Q: The target is a YCII-related domain-containing protein from Actinomycetes, with this sequence: MQYFLTVHGRKDINAYDSDEEMRAAFERVGKFNQKLQDNGHWVMGGGLVPPEQAVTIMPDGTQDAAPYYDAETFPSGFWIIEVEDENQAIDLSHEAAKACAQGVEMRAIAD

The starting minibinder is: SNSKKLQKVKKDPRLQKVAKKAKDDSKAMLTNMLQTIQMGIAQGASLSIPIELYEDKLKEVDEKNKDAREVLKVLIELLKEADAQ

Co-folded model of the target and the binder:
């Protein structure tokens, strides 16, 4: 089963209070990513550019240099993970949230 | 921007050459490092953060694992060049 995990940032707020905290988060995320790979859970992952660099395209052909939602929070990173069941996805999502020190949403990829 | 600098690092022929020659474990390590850097930059990290962390990682890599050491050295060099721009 595959789950889509998103890490969420807040507009105009630094994710971390200091360079030291940011370095610590970077190290934890790297270890988490390695664990996912070693245990066969890694499908893909990455960072997203800020929402100010998003482009929204509508069916009528309109194109706006803006995110789709006008929201206070936005996805800043993601994983796709391979798991045996929902409980495993929940456990890994807890680890992801602790590694990032940020909110993580998990959603199953429909079969 | 640091996102554009990372894209130049990823496309640099020196990195692509060492990645192509690398064993599967070292290719996976490089993929993990590049994805982690991309995630960190999205959270506001400067390039100095992965440089320092991967310099420390290089100290921990077995000297006999020449493959992993070469990948790390090339990546660190390219990150430093990009950070200096």
């Amino acid at each position: 089963m595959q789950y889509f995990l998103t890490v969420h940032g807040r507009k105009d707020i630094n994710a971390y209070d200091s360079d030291e905290e940011m370095r610590a988060a970077f190290e934890r995320v790297g270890k988490f990513n390695q664990k996912l790979q070693d245990n066969g859970h890694w499908v893909m992952g990455g960072g997203l550019v800020p929402p100010e660099q998003a482009v929204t395209i509508m069916p009528d052909g309109t194109q706006d240099a803006a995110p789709y939602y006008d929201a206070e929070t936005f996805p800043s990173g993601f994983w796709i993970i391979e798991v045996e069941d929902e409980n495993q996805a929940i456990d890994l999502s807890h680890e992801a949230a602790k590694a990032c020190a940020q909110g993580v949403e998990m959603r199953a990829i429909a079969d | 921007s640091n996102s554009k600098k990372l894209q130049k690092v990823k496309k640099d022929p020196r990195l692509q050459k060492v990645a192509k020659k690398a064993k599967d474990d070292s290719k996976a390590m490089l993929t993990n490092m590049l994805q982690t850097i991309q995630m960190g930059i999205a959270q506001g990290a400067s390039l100095s953060i992965p440089i320092e962390l991967y310099e420390d990682k290089l100290k921990e890599v077995d000297e006999k694992n020449k493959d992993a050491r070469e990948v790390l050295k090339v990546l660190i060099e390219l990150l430093k060049e990009a950070d200096a721009q």

A: Every structure and binding outcome here is computed; none is measured.

Q: Assume G44A is introduced in a binder loop, where Gly44 only grazes the target's Met22. Is binding predicted to drop?

A: No, it's predicted to stay about level. Ala44 rests against the target's Asn14, and nearby binder residues gain hydrogen bonds to Asn14 and Ala15, but packing on the target's Met22 and Gly47 is lost. These shifts may cancel out. The starting design remains the baseline for comparison.

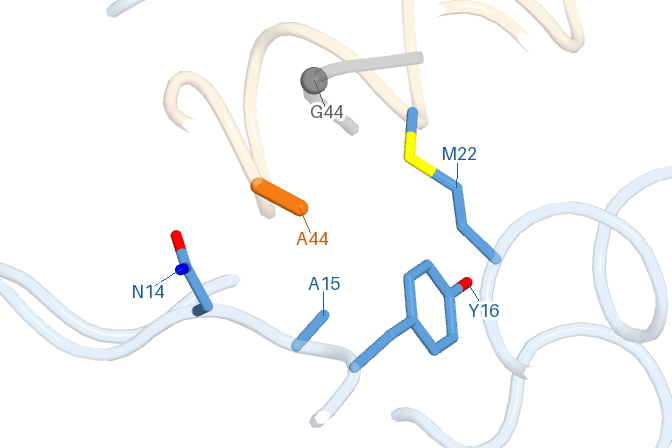
G44A, with the old residue in gray, the new one in orange, and target residues Asn14, Ala15, Tyr16 and Met22 in blue. Each close-up shows one of several predicted models, with close polar atoms joined by dashes; the description keeps to bonds found in a majority of the models.

Q: Ala28, in the binder's third helix, hardly reaches the target's Gln37. Could A28S weaken the interaction?

A: Unlikely; predicted binding stays similar. The serine hydroxyl forms a hydrogen bond to Gln37, but that bond may be worth little more than those both groups could make with water. The substitution isn't kept.

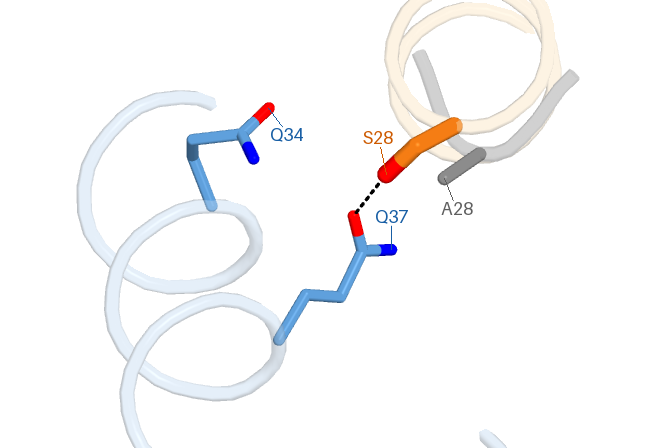
A28S beside target residues Gln34 and Gln37.

Q: On the same helix, Thr36 lies against the target's Phe26 and hydrogen-bonds to its Asn33. How does T36V change binding?

A: It boosts predicted binding. Val36 keeps Phe26 and adds the target's Val29, while the binder's Asn32 picks up a hydrogen bond to Asn33. Valine is shaped like threonine, with a methyl in place of the hydroxyl, which probably suits this nonpolar patch. T36V joins the baseline.

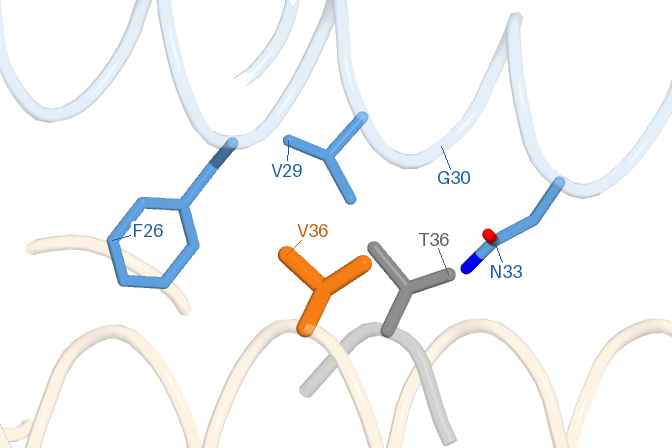
T36V with target residues Phe26, Val29, Gly30 and Asn33.

Q: The binder's loop residue Ala45 nestles against the target's Met22 and Phe26. Does A45Y leave binding unchanged?

A: No, predicted binding goes down sharply. Tyr45 meets the target's Tyr16 and Met22 and hydrogen-bonds to the backbone of Ala15 and Tyr16, but it leaves Phe26. Despite the new bonds, the ring may be too bulky for the loop to sit comfortably. Alanine stays.

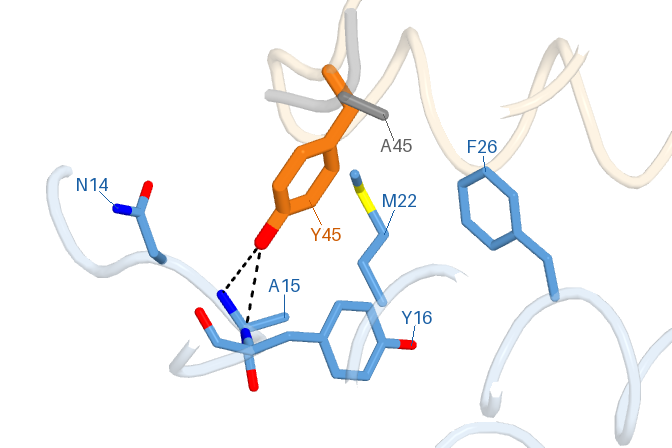
A45Y among target residues Ala15, Tyr16, Met22 and Phe26.

Q: Gln38, in the binder's third helix, contacts the target's Gly47 and Leu48 and hydrogen-bonds to the Leu48 backbone. With Q38N, is binding predicted to drop?

A: Yes, steeply, so glutamine is retained. Asn38 still touches Gly47 but loses both the packing and the bond with Leu48. Asparagine carries the same amide on a chain one carbon shorter, which suggests that reach matters along this target strand.

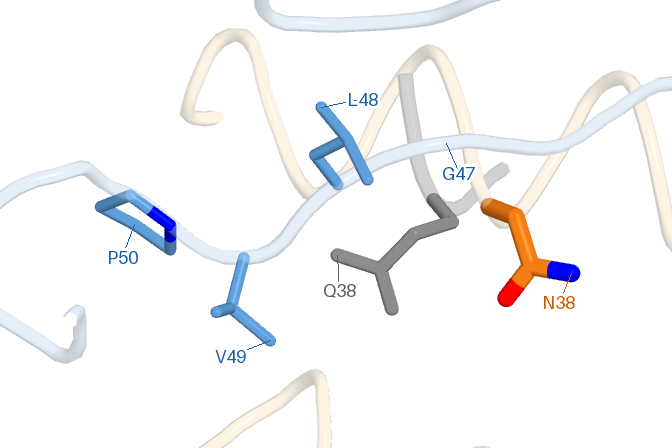
Q38N next to target residues Gly47, Leu48, Val49 and Pro50.

Q: The binder's Gln35, a turn earlier, lies over the target's Gly45 and Gly46 and hydrogen-bonds to its Asn33 and Phe78 backbone. Could Q35R weaken the interaction?

A: Yes, it's expected to weaken it greatly. Arg35 leans on the target's Trp42 but gives up the glutamine's contacts. A large charged group is probably hard to accommodate against this glycine-rich, aromatic surface. The baseline holds.

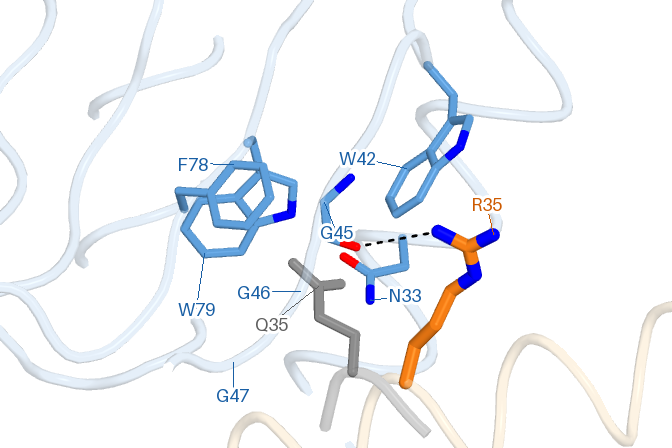
Q35R with target residues Asn33, Trp42, Gly45, Gly46 and Phe78.

Q: How does Q35L change binding, given that it removes the same glutamine's bonds to the target's Asn33 and Phe78?

A: It erodes predicted binding and is set aside. Leu35 covers the target's Trp42, Gly45 and Gly46, but the binder's Gln38 loses its hold on the target's Leu48. The branched side chain may fit too awkwardly to repay the lost hydrogen bonds.

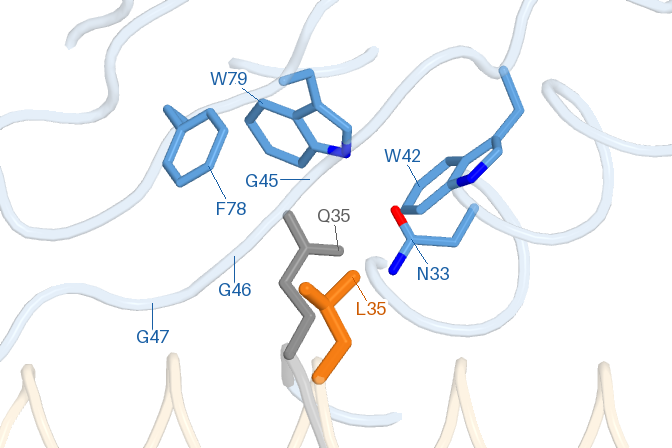
Q35L near target residues Asn33, Trp42, Gly45, Gly46 and Phe78.

Q: Farther along the binder's third helix, Ala42 touches the target's Ser76. Does A42I leave binding unchanged?

A: No, computed binding falls a long way. Ile42 keeps Ser76 and also reaches the target's Leu48, Pro50 and Phe74, so its contacts don't explain the fall. Perhaps the added bulk keeps the helix from seating closely. The baseline keeps alanine.

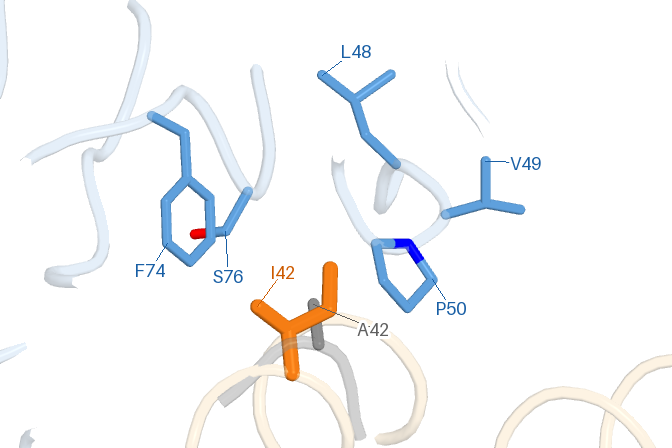
A42I among target residues Leu48, Pro50, Phe74 and Ser76.

Q: Asp56, in the binder's fourth helix, forms a salt bridge with the target's Arg23. Assume this round introduces D56W. Is binding predicted to drop?

A: Yes, it's predicted to drop. Trp56 finds no lasting partner on the target, and the binder's Leu53 also slips off Arg23. The likely cost is a charge pair removed with little to replace it, and aspartate stays.

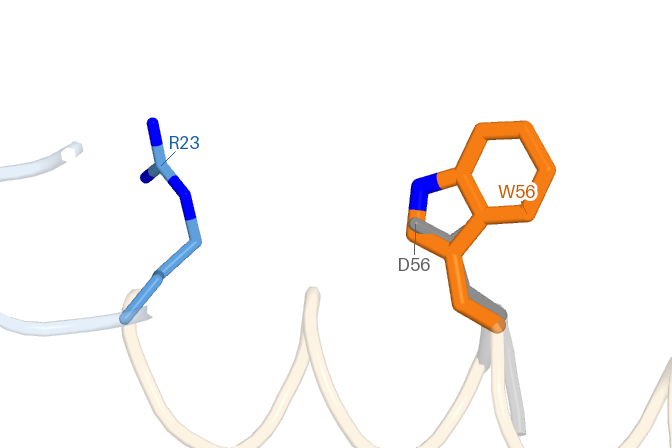
D56W with target residue Arg23.

Q: The baseline's Val36 sits against the target's Phe26 and Val29. Could V36M weaken the interaction?

A: Yes, the prediction is much weaker binding. Met36 touches the same residues, so its own contacts say little, but the binder's Met39 loses the target's Trp79. This spot seems to prefer a side chain that is compact as well as nonpolar. Valine remains.

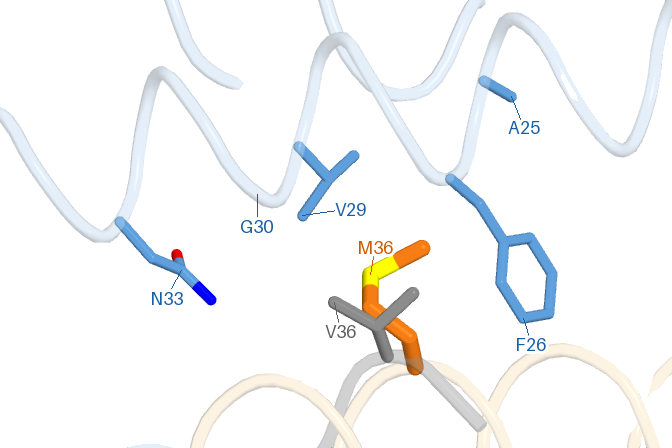
V36M beside target residues Ala25, Phe26, Val29 and Asn33.

Q: Met39, in the binder's third helix, reaches the target's Gly77 and Trp79. Briefly, what does M39F do to binding?

A: It lowers modelled binding and isn't carried forward. Phe39 contacts the target's Val29 and Cys100 instead. A rigid ring probably cannot follow the flexible methionine's path to the strand bearing Gly77.

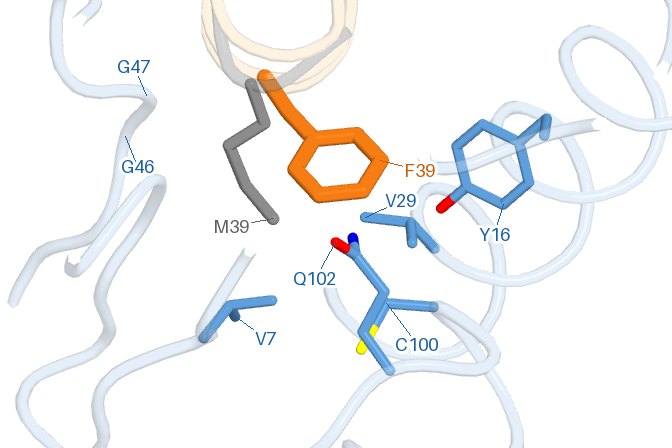
M39F with target residues Val7, Tyr16, Val29 and Cys100.

Q: Back at the binder's Gln35, with its bonds to the target's Asn33 and Phe78, does Q35I leave binding unchanged?

A: No, predicted binding goes down, and the baseline is unaltered. Like leucine, Ile35 settles on the target's Trp42, Gly45 and Gly46. Here too, the packing a branched side chain can achieve apparently falls short of what glutamine provides.

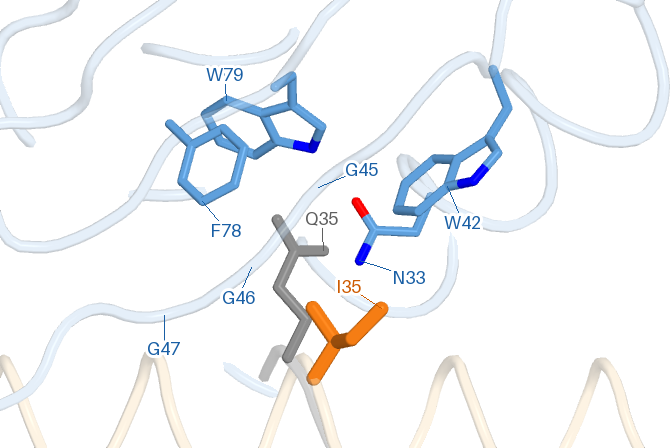
Q35I alongside target residues Asn33, Trp42, Gly45, Gly46 and Phe78.

Q: Suppose Q35M replaces that glutamine where it lies over the target's Gly45 and Gly46. Is binding predicted to drop?

A: No, it's predicted to rise substantially. Met35 contacts the target's Trp42, Gly45 and Gly46 and extends to Trp79, which the binder's Met39 now releases. Glutamine, arginine, leucine and isoleucine all lack that Trp79 contact. A slender, flexible, nonpolar chain plausibly lies across the glycines, which have no side chains in the way, and meets both tryptophans. The baseline becomes T36V+Q35M.

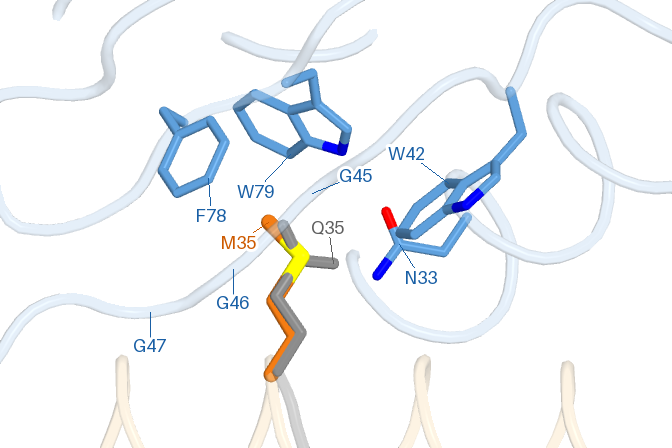
Q35M with target residues Trp42, Gly45, Gly46 and Trp79.

Q: The binder's Met39 now rests on the target's Gly77. Could M39V weaken the interaction?

A: Yes, it's expected to. Val39 only brushes the target's Val7, Gly47, Ser76 and Gly77, and the binder's Gln43 trades its hydrogen bond to the target's Gln102 for simple contact. Valine is probably too short to fill the space, and methionine is kept.

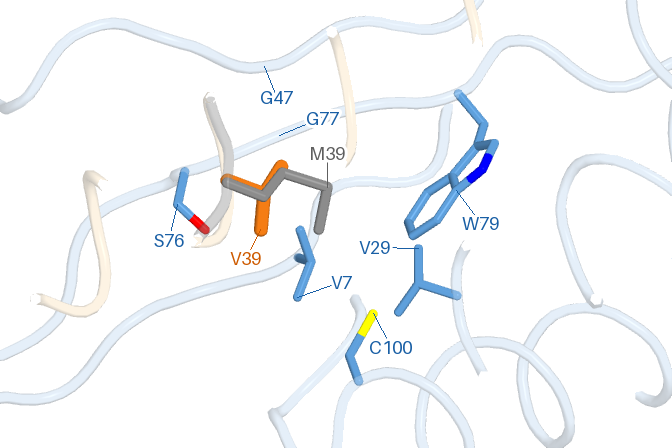
M39V among target residues Val7, Gly47, Ser76 and Gly77.

Q: Ser46, in the binder loop between the third and fourth helices, has no consistent contact with the target. How does S46P change binding?

A: It improves predicted binding. Pro46 merely skims the target's Met22, so contacts don't account for the gain. Proline restricts the backbone and may hold the loop in a shape suited to the target. S46P is added to the baseline.

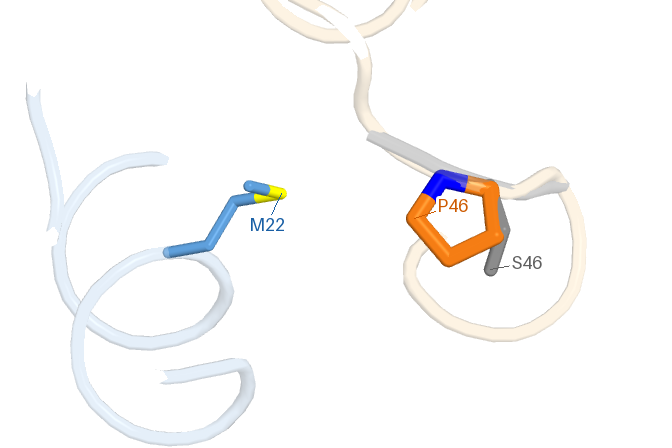
S46P next to target residue Met22.

Q: Its neighbor Ala45 still touches the target's Met22 and Phe26. Does A45W leave binding unchanged?

A: No, predicted binding drops heavily. Trp45 keeps both partners and adds the target's Tyr16 and Ala25, so lost packing isn't the explanation. Together with the tyrosine round, this suggests that a large ring strains the loop's fit. Alanine stays.

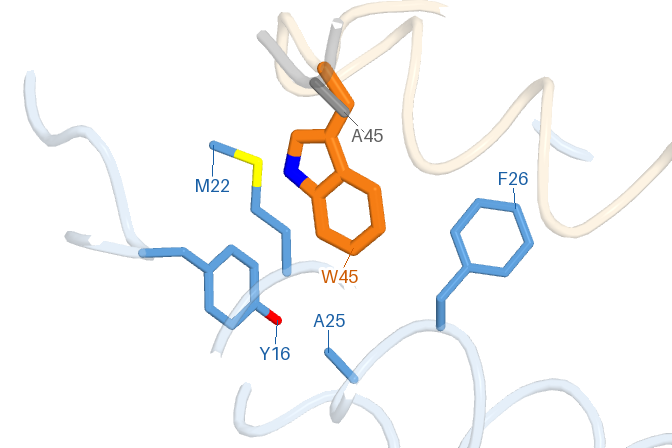
A45W with target residues Tyr16, Met22, Ala25 and Phe26.

Q: Which design comes out best overall?

A: T36V+Q35M+S46P, which has a confidently modelled interface and is predicted to bind far better than the start. Its sequence is: SNSKKLQKVKKDPRLQKVAKKAKDDSKAMLTNMLMVIQMGIAQGAPLSIPIELYEDKLKEVDEKNKDAREVLKVLIELLKEADAQ

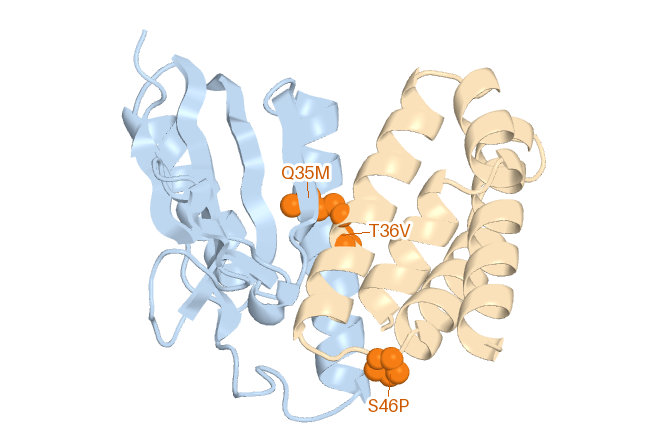
The whole final complex, with the target in pale blue, the binder in pale orange and the side chains of T36V+Q35M+S46P as orange spheres.

Q: What does this target want from a binder?

A: The predictions favor an interface carried by the binder's third helix, with closely matched side chains. Position 35 prefers methionine, spanning the target's Trp42 and Trp79, over the charged or branched alternatives tried. Position 36 suits a compact, nonpolar valine against the target's Phe26 and Val29. Position 38 appears to need glutamine's length to bond with the target's Leu48 backbone, and position 39 does better with methionine than with phenylalanine or valine.

They also favor small alanines at binder positions 42 and 45, proline at loop position 46, and aspartate at 56 facing the target's Arg23. The binder's Ile49, Pro50 and Leu53 help cover the target's Phe26, though no round tests them.

The predictions disfavor shortening a side chain that needs its reach, breaking the salt bridge, and adding bulk where a small residue already fits, even when the larger one touches more of the target.